# A nanobody against ribosome-binding factor A

The target is ribosome-binding factor A from a Cloacimonadota bacterium, and the binder is a nanobody, numbered here sequentially along its chain. All structures and binding effects described below are calculated, and none is measured.

Target sequence: MSSIRIMRLQKELGRLFNAVINNKIRDPRLQWISFSAIKLSSDMQYAKVYFTFMNEKETPESLTKLLTRSSGVFKKEIATAKMMRIIPELTFIYDSVEEEAGKLDKIFAKIEKEKKDY

Starting nanobody: QVQLQESGGGLVQAGGSLRVSCAASGRTISNFNVAWFRQAPGKEREFLAAMYRSGGTEYGDSVRGRFTISRDYAKNSVDLQLDGLRPEDTAVYYCAALVDVDTEDLYTKKLYWGQGTQVTVSS

The predicted pose of the binder on its target:
């Protein structure tokens, strides 16, 4: 599958997964989740599903557990939409990109300073 | 592409009622999860009520039984009826909506906030 087709499929899965939250899941703890990215493995047997949320009463850990328990609903919707031949295994990952990027910038600045001192 | 505007705040005596509205422009607000919050000076933002796109509702413990969330399709708004108001209900009332965003590379949802409307309850 071409890289353009993989990118489109990942976007379509994002649309589908956000629609699952809207239409198929009644748990109010999950109603404020947004899926920010879906990354497929090259053989399409695994998907990393990145999410953010705004529910102040929940933690990344609690929501990851809830989403993982709900994997069947997401997989069923992929199958029903006939989007993929192989239904991937899903790993839900809290999207901390802004936080992680800031940490990496600070680490790199420290390394650069230490190099200059030697 | 959505803007949210709160209205209906004002000054009211204790025991009175107000209706605050969160109107959307650009998009149909019933397609989103919408929530009302409030924040008084020096305090943390407090969840009041939610209206889910399915029609389901949720209420915060401090306002359950006194506040009622509803849709007004003609105004394209989500309204919060504030009954039995007390001086401690004095705050800026905000609405927020979780709005789908469809770009060339990504489909996601983003949270949009209104500007807020002041509610002041006198004793």
């Amino acid at each position: 599958m071409s890289s353009i087709r993989i990118m489109r499929l990942q976007k379509e899965l994002g649309r589908l997964f956000n629609a699952v939250i809207n239409n198929k899941i009644r748990d109010p703890r999950l109603q404020w989740i947004s899926f920010s990215a879906i990354k497929l493995s090259s053989d399409m047997q695994y998907a990393k599903v990145y999410f953010t949320f705004m529910n102040e009463k929940e933690t990344p850990e609690s929501l990851t557990k809830l989403l993982t328990r709900s994997s069947g609903v997401f997989k069923k919707e992929i199958a029903t939409a006939k989007m993929m031949r192989i239904i991937p295994e899903l790993t839900f990952i809290y999207d901390s990109v802004e936080e992680e990027a800031g940490k990496l910038d600070k680490i790199f600045a420290k390394i650069e300073k230490e190099k200059k001192d030697y | 592409q959505v803007q949210l505007q709160e209205s209906g705040g004002g000054l009211v005596q204790a025991g009175g009622s107000l209706r605050v509205s969160c109107a959307a422009s650009g998009r149909t607000i019933s397609n989103f999860n919408v929530a009302w919050f409030r924040q008084a000076p020096g305090k943390e933002r407090e969840f009041l009520a939610a209206m889910y796109r399915s029609g389901g509702t949720e209420y915060g413990d401090s306002v359950r039984g006194r506040f009622t969330i509803s849709r007004d399709y003609a105004k394209n708004s989500v309204d919060l009826q504030l009954d039995g108001l007390r001086p401690e209900d004095t705050a800026v009332y905000y609405c927020a909506a979780l709005v789908d965003v469809d770009t060339e590379d990504l489909y996601t949802k983003k949270l949009y906030w209104g500007q807020g409307t002041q509610v002041t309850v006198s004793s």

The starting design lays CDR3 along a target helix and the neighboring strand. Binder D102 forms salt bridges with target K11 and R15, while binder T108 and K109 hydrogen-bond to the strand at S34 and F35. Binder N33, A35, Y52 and L98 surround W32 in a target loop, and binder F37 and L111 rest against target M54.

Each variant is built on, and compared with, the best design so far, called the reference.

## 1. Position 105

Changing D to Y at position 105 in CDR3 is predicted to improve binding. The aspartate only grazes target K11, whereas the tyrosine lies against target M7. Covering a nonpolar methionine is plausibly worth more than a marginal approach between opposite charges. This variant becomes the reference.

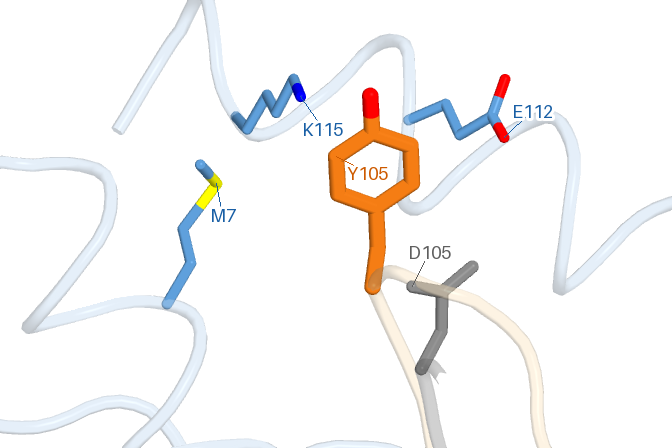
D to Y at position 105 near target M7, with the old side chain in gray, the new one in orange and target residues in blue. These views use one predicted model apiece and draw its polar contacts as dashes; the description keeps to bonds found in a majority of the models.

## 2. Position 109

With K to V at position 109 in CDR3, predicted binding is weaker. The lysine lies along target N18 and S34, hydrogen-bonds to N22, and bonds to S34 through its backbone. The variant has no reliable placement on the target, but a short, nonpolar valine seems ill suited to reaching across this polar surface. K109 stays.

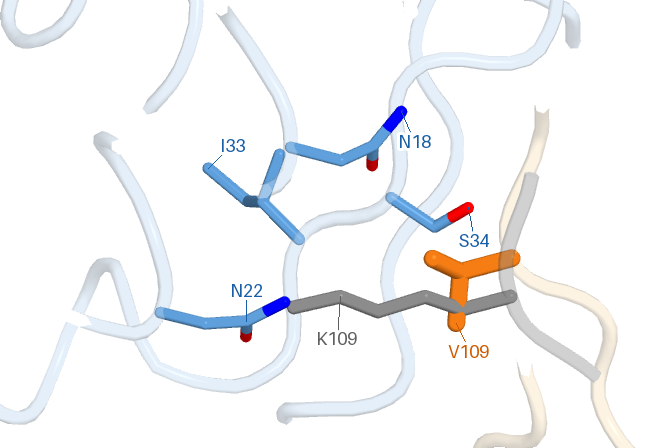
K to V at position 109, with target N18, N22 and S34.

## 3. Positions 35 and 105

A variant combining A to Y at position 35 in CDR1 with Y to H at position 105 ranks far lower. In the reference, the alanine touches target W32 and the tyrosine covers target M7. The new complex is too uncertain to show what replaces these contacts, and neither substitution can be blamed separately. Both are dropped.

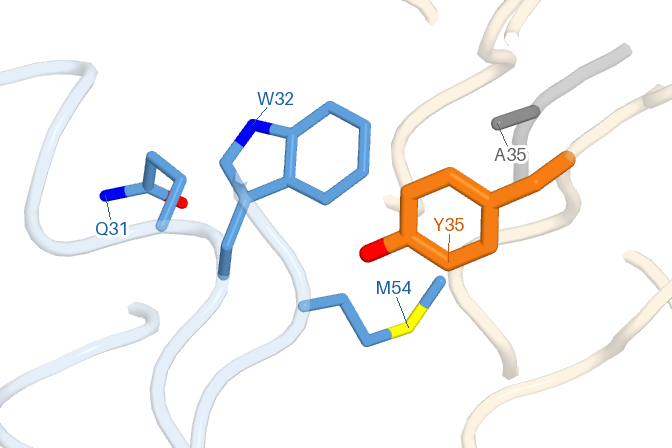
A to Y at position 35, with target Q31, W32 and M54.

## 4. Position 111

Predicted binding is much weaker with L to K at position 111 in CDR3. The leucine makes a hydrophobic contact with target M54. No dependable arrangement emerges for the lysine variant, although a charge would be costly to bury against methionine. The reference keeps L111.

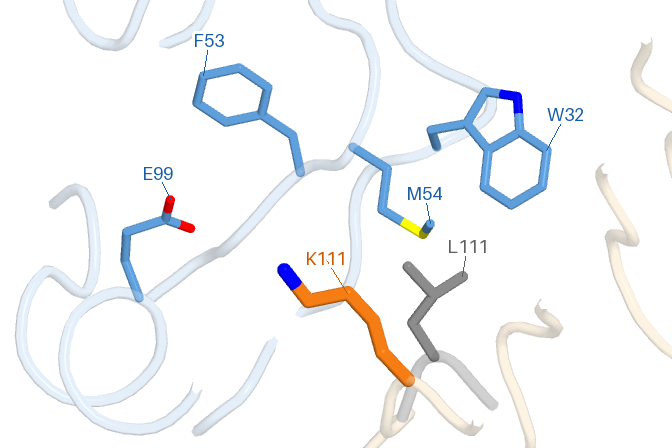
L to K at position 111, with target W32, F53 and M54.

## 5. Position 98

Substituting L to I at position 98 in CDR3 is predicted to impair binding severely. The leucine sits against target W32, and the isoleucine variant cannot be positioned with confidence. The two residues match in size and hydrophobicity, so the earlier branching of isoleucine may disturb the local fit or the base of the loop. L98 is retained.

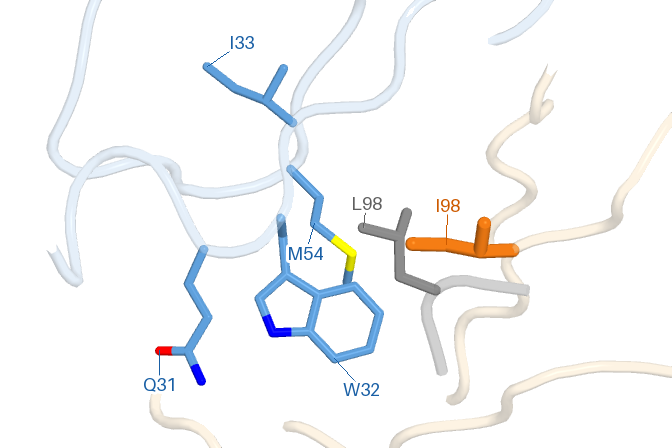
L to I at position 98, with target Q31, W32, I33 and M54.

## 6. Positions 35 and 112

Together, A to W at position 35 and Y to S at position 112 in CDR3 rank higher. Where alanine touches only target W32, the broad tryptophan ring reaches both W32 and M54. Neither residue at 112 has a persistent target contact.

The surroundings of target W32 also change. It loses its packing with binder N33, Y52 and L98, but gains packing with framework F37 and F47 and a hydrogen bond from binder E58. This more aromatic setting may explain the gain, though the substitutions are not tested apart. Both enter the reference.

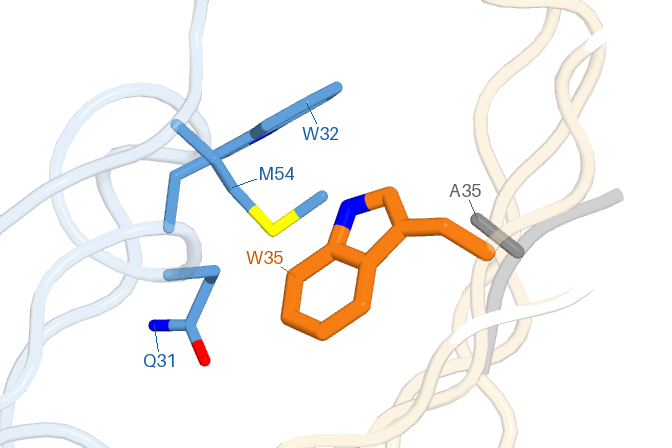
A to W at position 35, with target Q31, W32 and M54.

## 7. Positions 35 and 109

When W to V at position 35 accompanies K to L at position 109, predicted binding is far weaker. The variant gives up the ring spanning target W32 and M54, and the lysine lying along target N18. Its own contacts are uncertain. Lost bulk at the first site, lost polarity at the second, or both could be responsible. The reference is unchanged.

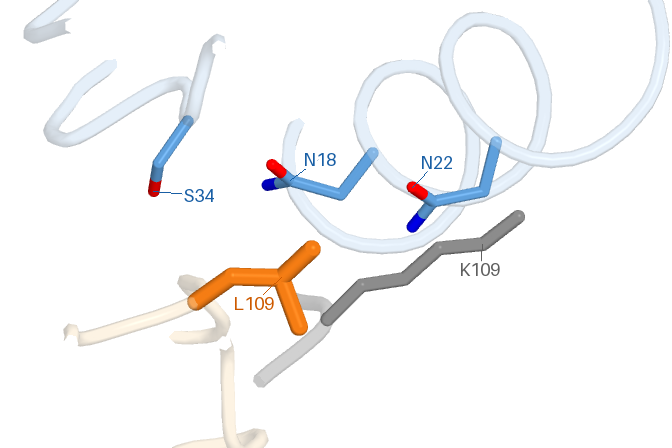
K to L at position 109, with target N18, N22 and S34.

## 8. Position 53

R to V at position 53 in CDR2 is predicted to improve binding greatly. Both side chains lie against target N22, so the contacts alone do not explain the gain. Valine may supply the same packing without immobilizing a long side chain or bringing positive charge toward a site already rich in it. V53 joins the reference.

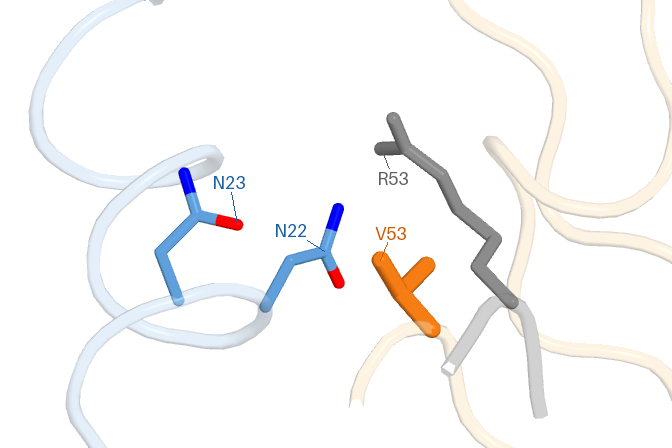
R to V at position 53, with target N22 and N23.

## 9. Positions 35 and 106

The pairing of W to F at position 35 with L to M at position 106 in CDR3 ranks much lower. The tryptophan bridges target W32 and M54, while the leucine only brushes target K11, S36 and A37. The variant yields no trustworthy model of the complex. Phenylalanine may be too small to fill the tryptophan's place, but a contribution from methionine cannot be excluded. Neither is kept.

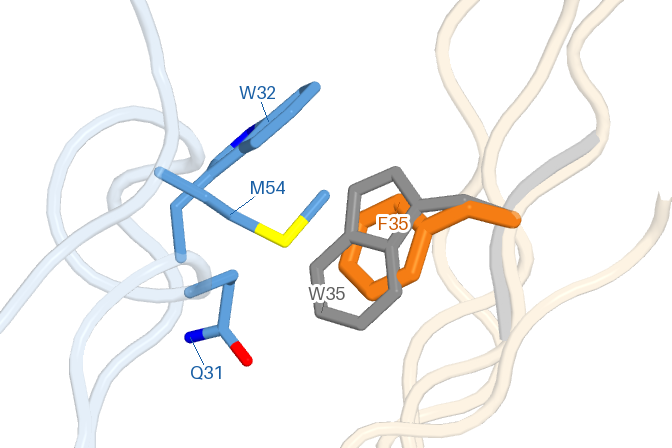
W to F at position 35, with target Q31, W32 and M54, the variant overlaid on the earlier design's pose.

## 10. Position 110

Predicted binding is essentially unchanged by K to E at position 110 in CDR3. Neither side chain engages the target consistently, which probably explains why even a charge reversal is tolerated. The reference keeps its lysine.

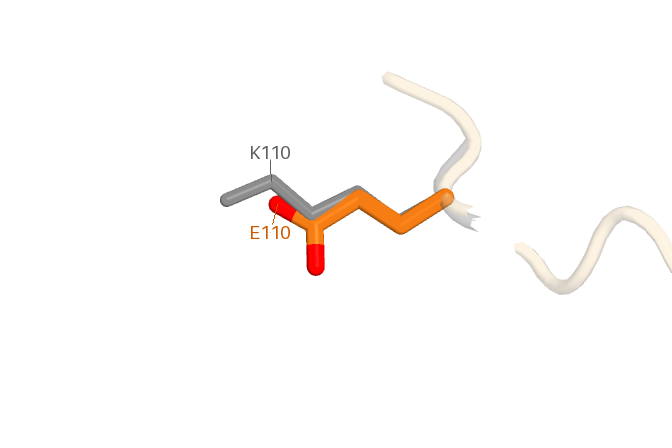
K to E at position 110, with the old binder overlaid on the new pose and no target residue near enough to draw.

## 11. Positions 52 and 105

Y to I at position 52 in CDR2, combined with Y to E at position 105, is predicted to impair binding sharply. In the reference, Y52 rests on target P28 and Q31 and hydrogen-bonds to W32, while Y105 lies across target M7 and R8. The variant's placement is unresolved. Isoleucine has no hydrogen-bonding side chain and glutamate offers less nonpolar surface, but their effects cannot be separated. Both tyrosines remain.

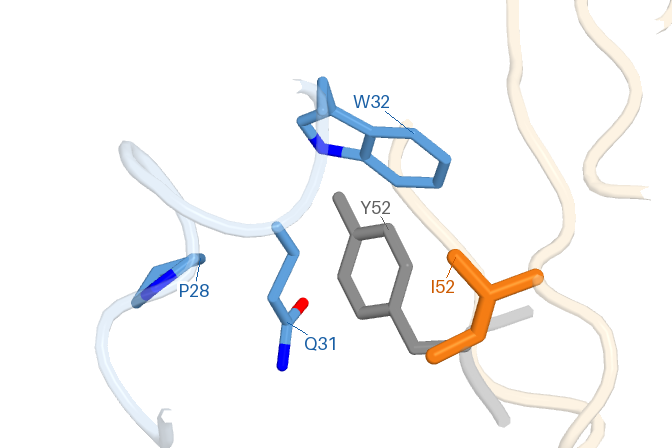
Y to I at position 52, with target P28, Q31 and W32.

## 12. Position 105

With Y to I at position 105, the design ranks about level with the reference. Tyrosine's packing on target M7 and R8 gives way to glancing contacts with M7 and K11, and binder S54 loses touch with target R26. The thinner contacts do not account for the even result, which suggests that an aromatic ring is not essential here. Y105 is kept.

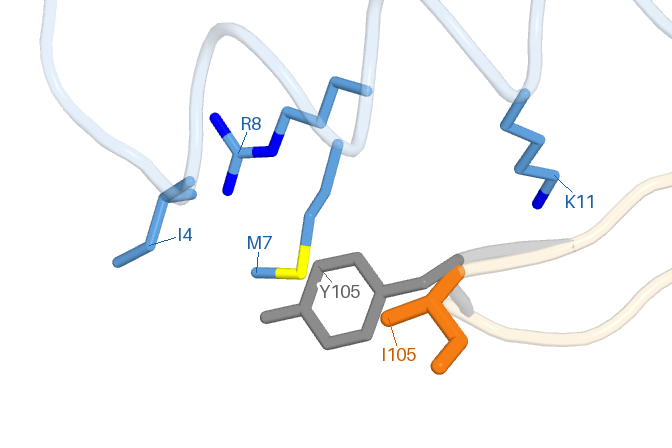
Y to I at position 105, with target M7, R8 and K11.

## 13. Positions 53 and 105

Predicted binding becomes much weaker with V to N at position 53 and Y to L at position 105. Valine sits against target N22, but asparagine only skims N22 and N23. Leucine keeps the contact with target M7 and loses R8, and binder Y52 leaves target P28.

Since isoleucine is tolerated at 105, suspicion falls on the polar residue at 53, although this variant does not isolate it. Neither substitution is carried forward.

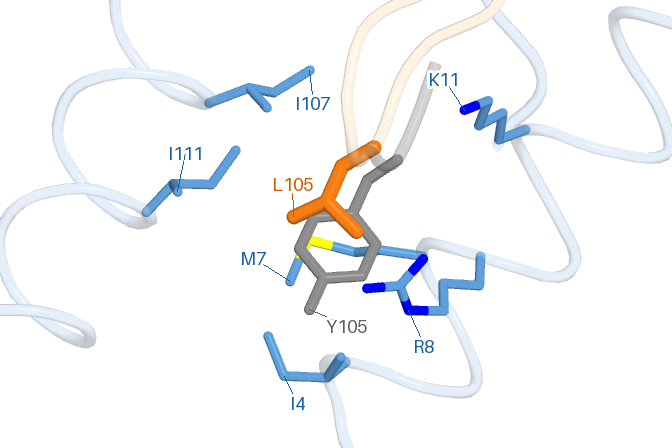
Y to L at position 105, with target M7, R8 and K11, the old binder overlaid on the new pose.

## 14. Position 108

T to S at position 108 in CDR3 ranks lower. The threonine hydrogen-bonds to the backbone of target F35, whereas the serine simply touches target S36. Binder L98, L106 and Y107 gain contacts with target S34, A37 and G14 respectively, while binder Y52 and S54 lose theirs with target P28 and R26.

Both side chains carry a hydroxyl, so threonine's methyl group may help to aim it at the strand. T108 stays.

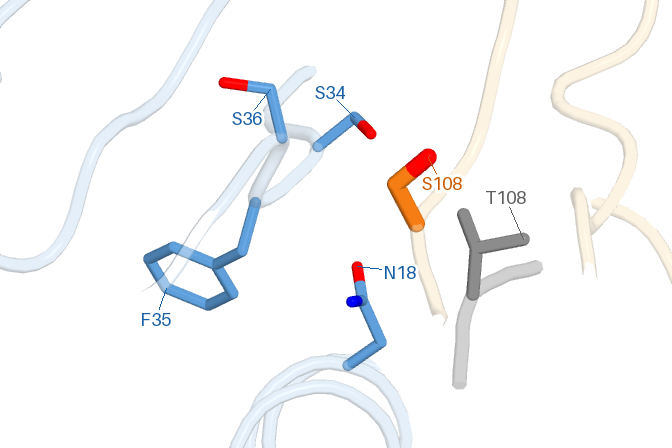
T to S at position 108, with target S34, F35 and S36.

## 15. Position 52

For Y to L at position 52, predicted binding is far weaker. Leucine still meets target Q31 but loses the packing on P28 and the hydrogen bond to W32. The nanobody shifts, and binder T108 gains a hydrogen bond to the backbone of target S36. Meanwhile, binder N33 loses its bonds to target Q31, and binder F37 parts from target W32. The tyrosine's ring and hydroxyl appear to hold the binder in register with this loop, and it is retained.

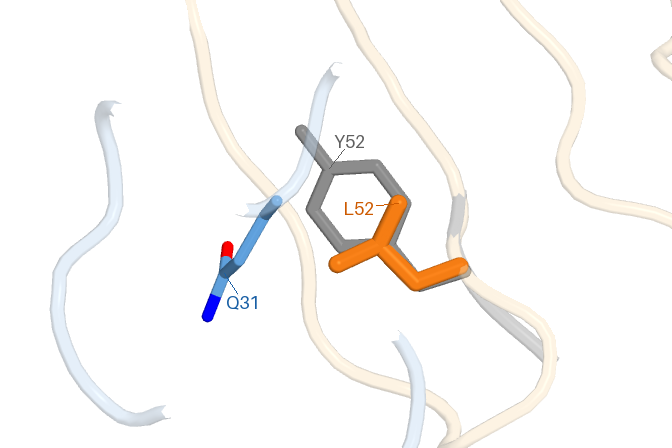
Y to L at position 52, with target Q31, the old binder overlaid on the new pose.

## The resulting design

The best design is variant 8, which carries A to W at position 35, R to V at 53, D to Y at 105 and Y to S at 112. It ranks far higher than the start, and its interface is modelled with confidence.

Final nanobody: QVQLQESGGGLVQAGGSLRVSCAASGRTISNFNVWWFRQAPGKEREFLAAMYVSGGTEYGDSVRGRFTISRDYAKNSVDLQLDGLRPEDTAVYYCAALVDVDTEYLYTKKLSWGQGTQVTVSS

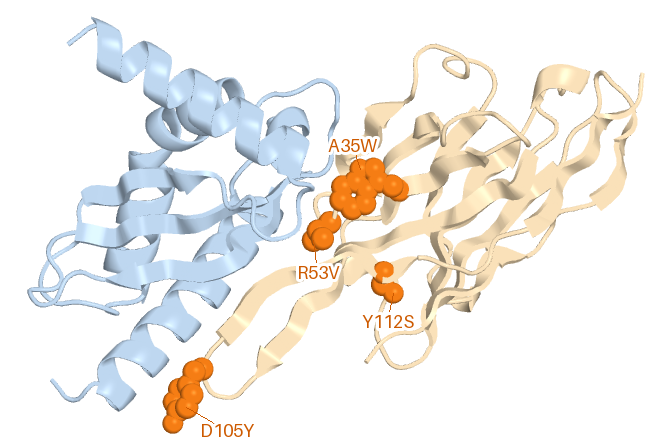
The final complex, with the target in pale blue, the binder in pale orange and side chains that differ from the start as orange spheres.

## What this target wants from a binder

The predictions favor an aromatic, hydrophobic surround for target W32 and M54, supplied by binder W35, F37, F47 and L111. The evidence for W35 comes only from paired substitutions. They also favor tyrosine at binder position 52, for packing and hydrogen bonding on the P28 to W32 segment, and a compact valine at 53 beside target N22.

Along the target strand, the preferred binder residues are polar: threonine at 108 and lysine at 109. On the helix, tyrosine or isoleucine serves at binder position 105 near target M7. Binder D102 and E104 pair with the target's basic K11, R15 and R8, although neither is varied here.

The predictions argue against lysine at binder position 111, valine at 109, leucine at 52 and arginine at 53. Even conservative changes, to isoleucine at 98 or serine at 108, are predicted to impair binding, whereas position 110 tolerates either charge.